Side-chain requirements for a minibinder against a Halomonadaceae STAS domain protein

This site on a STAS domain-containing protein from Halomonadaceae poses a problem of mixed chemistry. Its largely helical surface places nonpolar side chains beside serines and charged residues, and a binder must make up for the water it displaces from any polar groups it covers. All structures and binding effects here are computed, and none of the designs has been made or assayed.

Target sequence: MSLLLDRGGVRLEASPARLAVTGNVDFDMAAQLAEAGSGWLAEQPSGSRMELDLSGVEQVSSAALSVLLEWTRCSRAAGIQLDSVRLSQPLLRLTRVAGLDALLPVAETSFS

Starting binder sequence: DDDDDDEEVIRAFARADRRALLNTIRYLTRVVRDFIEEDDAATEEKIAQLRRIIRFLERLVREVDSPRIAARLRRLIEYIERRIQ

Modelled complex:
């Protein structure tokens, strides 16, 4: 487990198969998250399997969506296989409204 | 159908910080382009999903107050429409 960013109430944590963020992502934090996460993803071995976990991002914003999109593209460029993308309910609704659910391996986060 | 709740999400998205919105549209454009350019055969599901993306973008065009953002959204819509024809 590596802590890639812990600033402004936002935490980014990485492990061999998971990149997870918690907190409220505004425009300034989105740039830092995108950079830190993309840098870490680019160092992972090609063929690595990965879960992107944004379930801890409770505030809907275009900033949070931009981080998700950047990490998805970086993962694919690095040869990483995205097994799942976990989203908070507000962010999940945004991705569904935007029609992005087929472009991402979004896990249904509810068993109800 | 949850279309009314979706409109609230769309308005919140469209009214975000202009820089954040432009940045997100940039990333969205790249993801959509990669989705279209995959070697997978175009399926009914893929075309249907692209049409949902177009509807979202059209709603955004109506909600944004920036001509530059609207123009960028329209270019993406035209790109998608050309590819699903």
């Amino acid at each position: 487990m590596s802590l890639l960013l812990d600033r402004g109430g936002v935490r980014l944590e990485a492990s061999p198969a998971r990149l997870a963020v918690t907190g409220n992502v505004d425009f300034d934090m989105a740039a830092q998250l995108a950079e830190a996460g993309s840098g870490w993803l680019a160092e992972q071995p090609s063929g690595s399997r990965m879960e992107l976990d944004l379930s801890g991002v409770e505030q809907v914003s275009s900033a949070a969506l931009s981080v998700l999109l950047e990490w998805t593209r970086c993962s694919r460029a690095a040869g990483i296989q995205l097994d799942s993308v976990r989203l908070s309910q507000p962010l999940l609704r945004l991705t569904r409204v935007a029609g992005l659910d087929a472009l991402l391996p979004v896990a249904e986060t509810s068993f109800s | 159908d949850d279309d009314d709740d979706d409109e609230e999400v769309i308005r919140a998205f469209a009214r975000a910080d202009r820089r954040a919105l432009l940045n997100t549209i940039r990333y969205l454009t790249r993801v959509v382009r990669d989705f279209i350019e995959e070697d997978d055969a175009a399926t009914e599901e893929k075309i249907a999903q692209l049409r949902r993306i177009i509807r979202f973008l059209e709603r955004l065009v109506r909600e944004v107050d920036s001509p530059r953002i609207a123009a960028r959204l329209r270019r993406l819509i035209e790109y998608i429409e050309r590819r699903i024809q």

The 85-residue binder meets the target with three of its helices. Each round modifies the best design so far, called the parent sequence, and is compared with it. Target residues are labelled as such, and all others belong to the binder.

Round 1. D5Q+N23W alters two residues with marginal contacts, D5 in helix 1 near target R93 and N23 in helix 2 near target S66. Predicted binding is essentially unchanged, and the starting design is retained. Q5 hydrogen-bonds to target R93, and W23 lies against target F27, A30 and A31, so added contacts do not guarantee a gain.

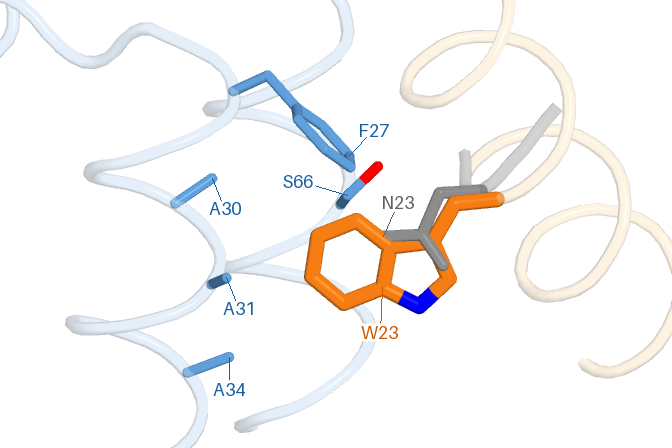
N23W beside target F27, A30 and A31, with the old side chain gray, the new one orange and target residues blue. Each close-up shows one of several predicted models, with close polar atoms joined by dashes; the discussion ignores those that don't recur across predictions.

Round 2. R30L+Q49N replaces an arginine lying against the similarly charged target R73, and a helix 3 glutamine that touches target A102 and hydrogen-bonds to the backbone of target G99. The pair is predicted to be harmless but is not kept. L30 and N49 still touch target R73 and A102, respectively. Relief of charge repulsion may be offset by loss of the hydrogen bond and of the salt bridge from D6 to target R93.

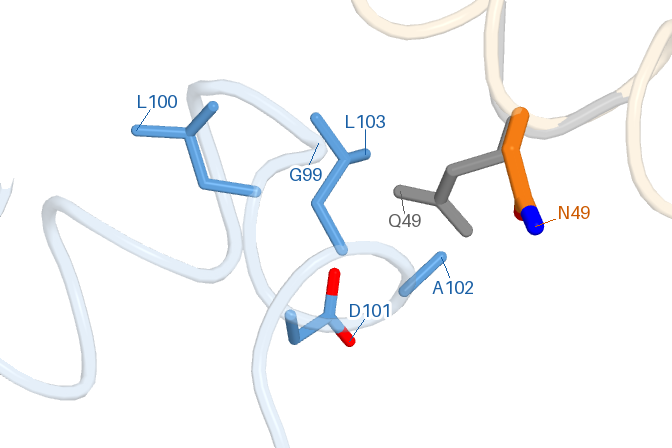
Q49N with target G99, A102 and L103.

Round 3. F13S changes a helix 1 residue whose ring rests on target S62, L65 and L94. The variant is predicted to bind more weakly and is discarded. Its position on the target cannot be modelled reliably, but serine is probably too small and polar to cover the leucines.

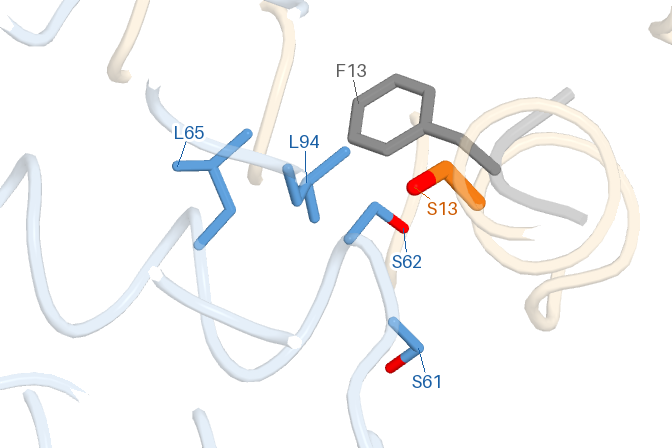
F13S with target S62, L65 and L94.

Round 4. F13H exchanges the same phenylalanine, on target S62, L65 and L94, for a different ring. Predicted binding is reduced, so F13 stays. H13 hydrogen-bonds to target S62 and touches target L94 but misses target L65. The polar bond apparently does not repay the loss of hydrophobic surface.

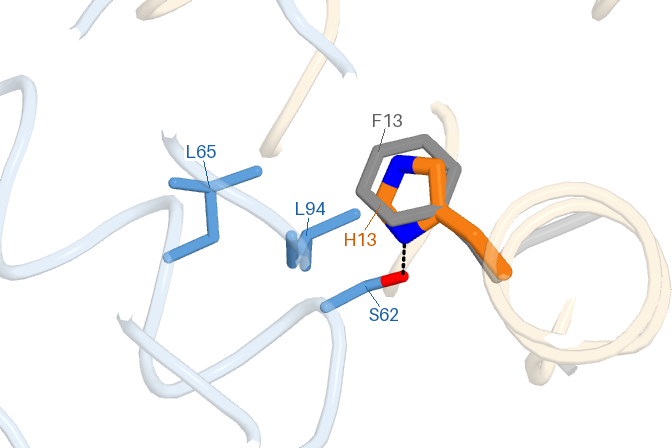
F13H with target S62, L65 and L94.

Round 5. R19Y replaces a helix 2 arginine that leans on target F27. Predicted binding is about the same, and R19 is retained. The tyrosine only grazes target F27, suggesting that the two rings are not placed to stack.

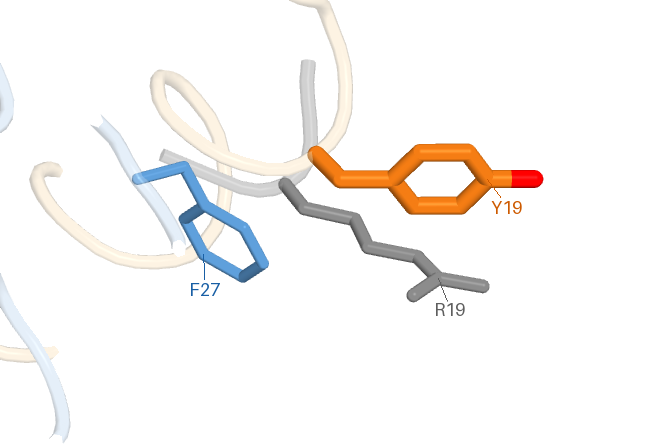
R19Y beside target F27.

Round 6. V31F enlarges a helix 2 residue in contact with target L69 and R73. This substitution is predicted to strengthen binding and enters the parent sequence. F31 keeps both neighbours and also reaches target T72, L100 and L103. The ring probably fills a largely nonpolar hollow that valine leaves partly empty.

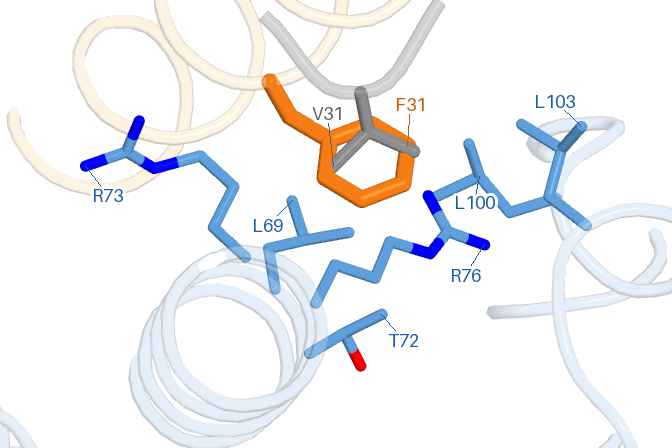
V31F among target L69, T72, R73, L100 and L103.

Round 7. L28R places arginine where a helix 2 leucine meets target L69 and L100. The variant is a far poorer predicted binder and is dropped. No dependable bound arrangement emerges, though a likely cause is the cost of stripping water from a charged group among leucines.

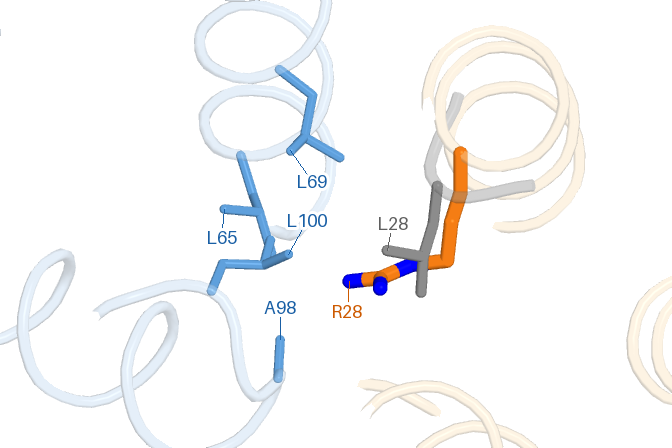
L28R with target L65, L69 and L100.

Round 8. F56V changes the helix 3 residue that covers target V97 and A98. It is predicted to weaken binding, and F56 is kept. Valine touches the same residues, while F13 loses contact with target L65. The smaller side chain may cover the patch less completely.

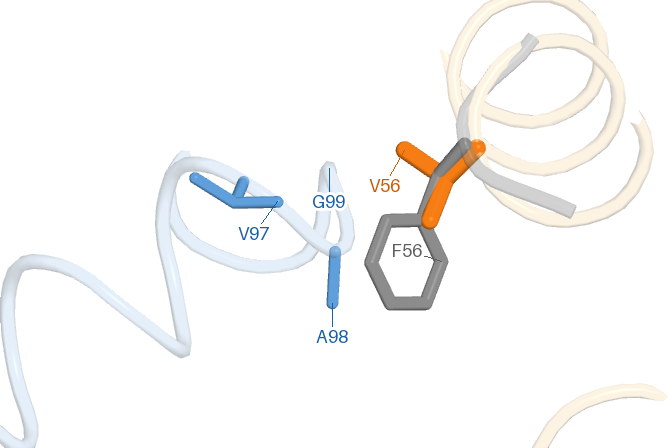
F56V with target V97, A98 and G99.

Round 9. N23Q+F35Y modifies helix 2 at N23, which now touches target F27, and at F35, which touches target L103. Predicted binding is improved, and both substitutions are carried forward. Q23 hydrogen-bonds to the backbone of target F27, Y35 adds contact with target R76, and E38 forms a salt bridge to that arginine. The longer amide and the added hydroxyl may reach polar partners more easily, but neither can be credited alone.

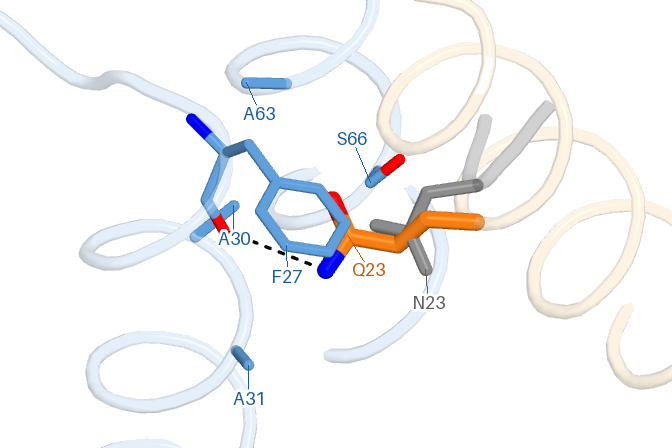
N23Q with target F27, A30 and A31.

Round 10. T24L replaces a helix 2 threonine that hydrogen-bonds to target S62 and S66. The variant is predicted to bind more tightly and becomes the parent sequence. L24 fits against target S62, L65 and S66, and its backbone hydrogen-bonds to the last of these. Nonpolar contact seems worth more here than the bonds of a hydroxyl, which water can also satisfy.

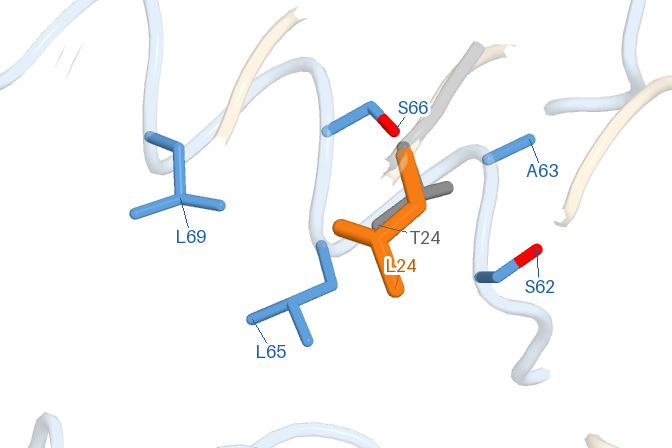
T24L with target S62, L65 and S66.

Round 11. R19G+Y27Q changes the arginine on target F27 and a helix 2 tyrosine lying across target A34, S66 and E70. Together they are predicted to be harmful, and neither is kept. G19 scarcely reaches target F27, and Q23 also loses its hold there. Q27 contacts target L69 and E70 but not target A34 or S66. Lost ring contacts or the low helix propensity of glycine could be responsible.

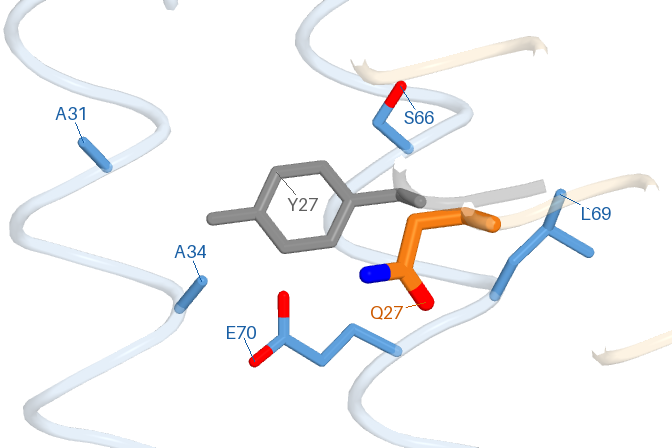
Y27Q with target A34, S66, L69 and E70.

Round 12. Y27E+R59H replaces the same tyrosine, on target A34, S66 and E70, and a helix 3 arginine that brushes target V97. Predicted binding is reduced, and the parent sequence stands. E27 brings a negative charge near target E70, H59 has no lasting contact, and Q23 again leaves target F27. Repulsion may contribute, and both rounds point toward a role for Y27 without isolating it.

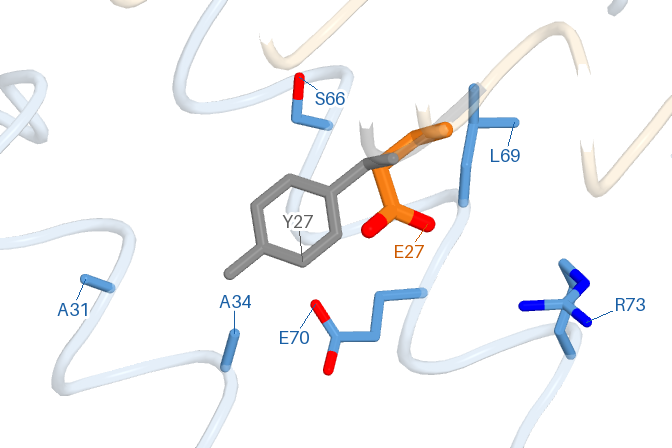
Y27E with target S66, L69 and E70.

Round 13. R19W+F31D alters the arginine on target F27 and the ring seated among target L69, T72, R73 and L103. The variant is predicted to bind far more weakly and is rejected. Its bound geometry is uncertain. A short, charged aspartate among leucines is the likelier cause, since position 19 tolerates tyrosine, but an effect of tryptophan cannot be excluded.

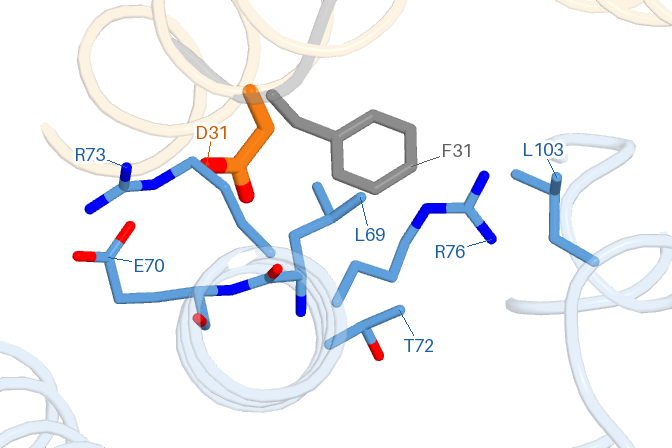
F31D, overlaid on the pose of the parent sequence, with target L69, T72, R73 and L103.

Round 14. A12E+L28M changes a helix 1 alanine with no persistent target contact and the leucine touching target L69. Predicted binding is effectively unchanged, and the pair is not adopted. E12 finds no regular partner, while M28 keeps the contact with target L69. Unlike arginine, methionine presumably preserves the nonpolar character that suits this position.

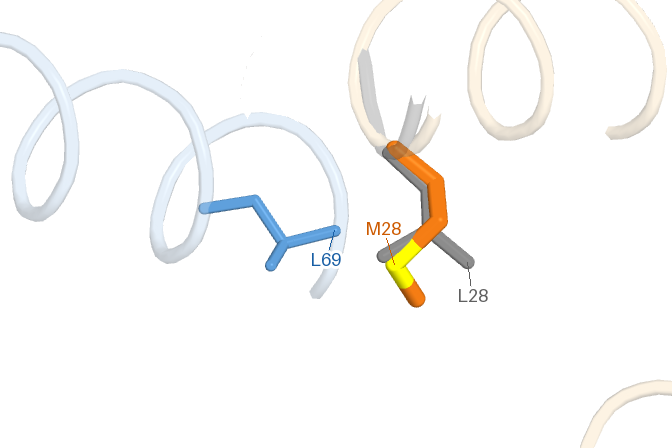
L28M beside target L69.

Round 15. A12E is now made alone, at the alanine that lacks a stable target partner. It is predicted to be harmless, with no gain to carry forward. The glutamate likewise stays free of the target, probably leaving its charge in water.

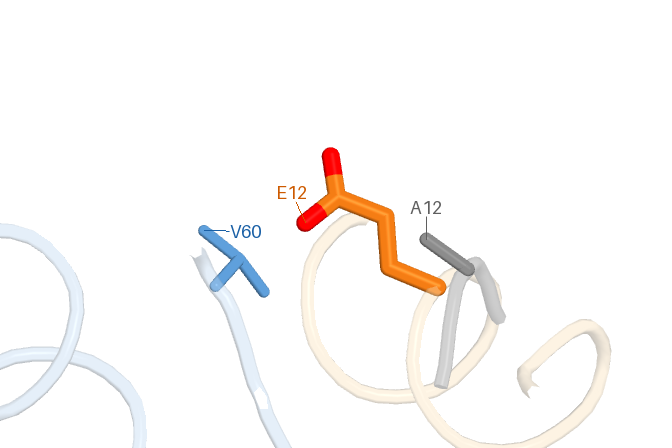
A12E with target V60.

Round 16. A20S adds a hydroxyl to a helix 2 residue whose backbone hydrogen-bonds to target S62. The variant is predicted to bind about as tightly as the parent sequence, which is retained. S20 makes the same bond, as expected for an interaction through the main chain.

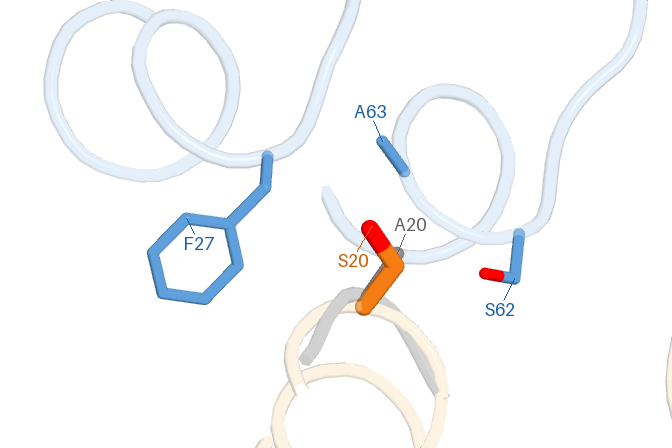
A20S with target F27, S62 and A63.

Round 17. D1N neutralizes the side chain of the first residue, which lies in a loop clear of the target. Predicted binding is unchanged, and D1 remains. Asparagine also makes no sustained contact, so this charge is probably too remote to matter.

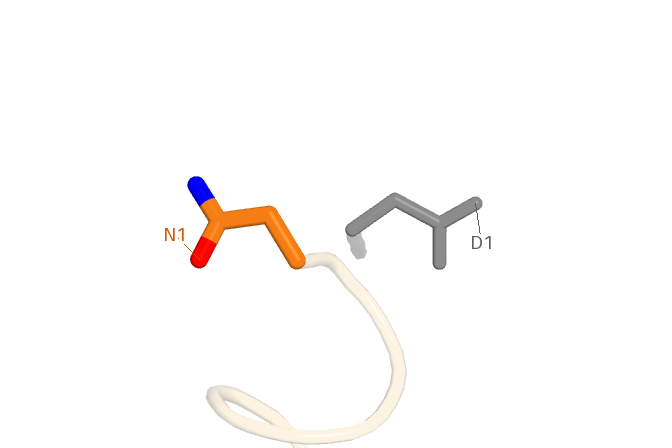
D1N, with no target residue near enough to be drawn.

Round 18. F31V restores the starting residue where phenylalanine contacts target L69, T72, R73 and L103. Predicted binding is greatly reduced, so F31 stays. Valine misses target T72, Q23 loses its hydrogen bond to target F27, and Y27 parts from target A34. The loss is more marked than the gain in round 6, perhaps because contacts acquired since then depend on the ring to seat helix 2.

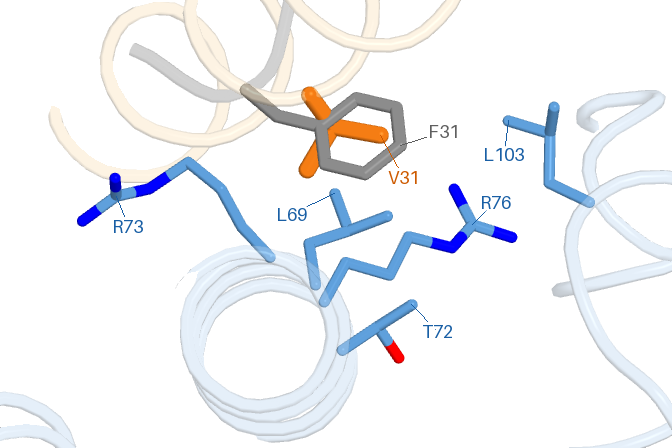
F31V with target L69, T72, R73 and L103.

Round 19. L24V shortens the side chain lying against target S62, L65 and S66. The variant is a comparable predicted binder, and L24 is kept. V24 preserves these contacts and the backbone hydrogen bond to target S66. Because valine resembles threonine in shape, the gain in round 10 probably reflects nonpolar character more than length.

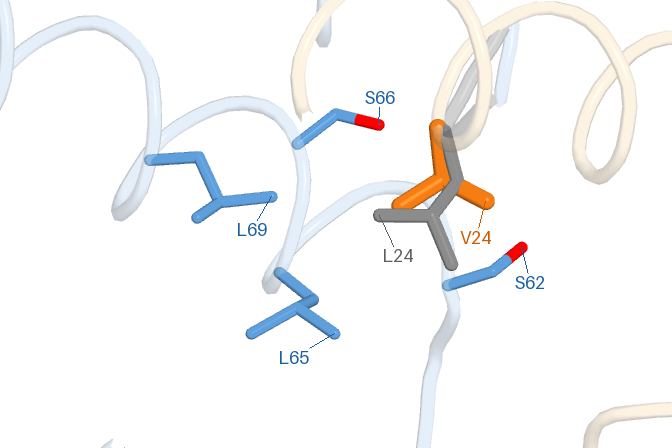
L24V with target S62, L65 and S66.

The best design is the parent sequence established in round 10. It carries N23Q+T24L+V31F+F35Y and is a far better predicted binder than the starting design, with a confidently modelled interface.

Final binder sequence: DDDDDDEEVIRAFARADRRALLQLIRYLTRFVRDYIEEDDAATEEKIAQLRRIIRFLERLVREVDSPRIAARLRRLIEYIERRIQ

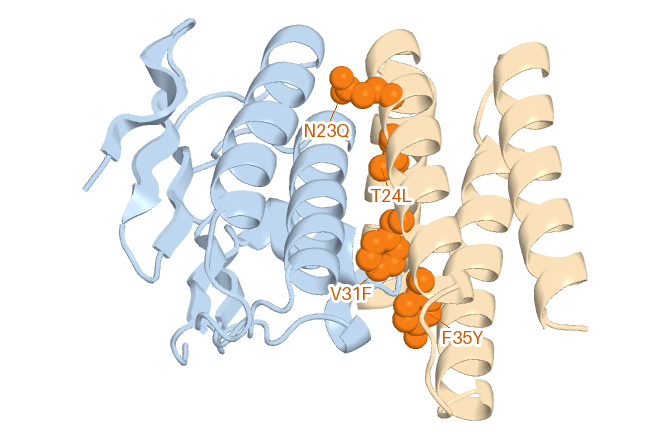
The final complex, with the target pale blue, the binder pale orange and side chains that differ from the start as orange spheres.

The predictions favor a nonpolar core on helix 2, facing target L65, L69 and L103. Position 31 does best with the bulk of phenylalanine, position 28 accepts leucine or methionine, and position 24 accepts leucine or valine. On the flanking helices, phenylalanine is preferred at position 13, against target L94, and at position 56, over target V97 and A98.

Around this core, the predictions favor Q23 and Y35 as a pair, reaching target F27 and R76, and probably tyrosine at position 27. The final model also pairs D5, R30, D34 and E38 with the opposite charges of target R93, E70, R73 and R76, respectively, although the value of each salt bridge is not established. The substitutions tried at positions 1, 12 and 20 matter little. The changes to avoid are charged groups facing the target leucines, smaller or more polar replacements for the interface phenylalanines, and possibly an acidic residue beside target E70.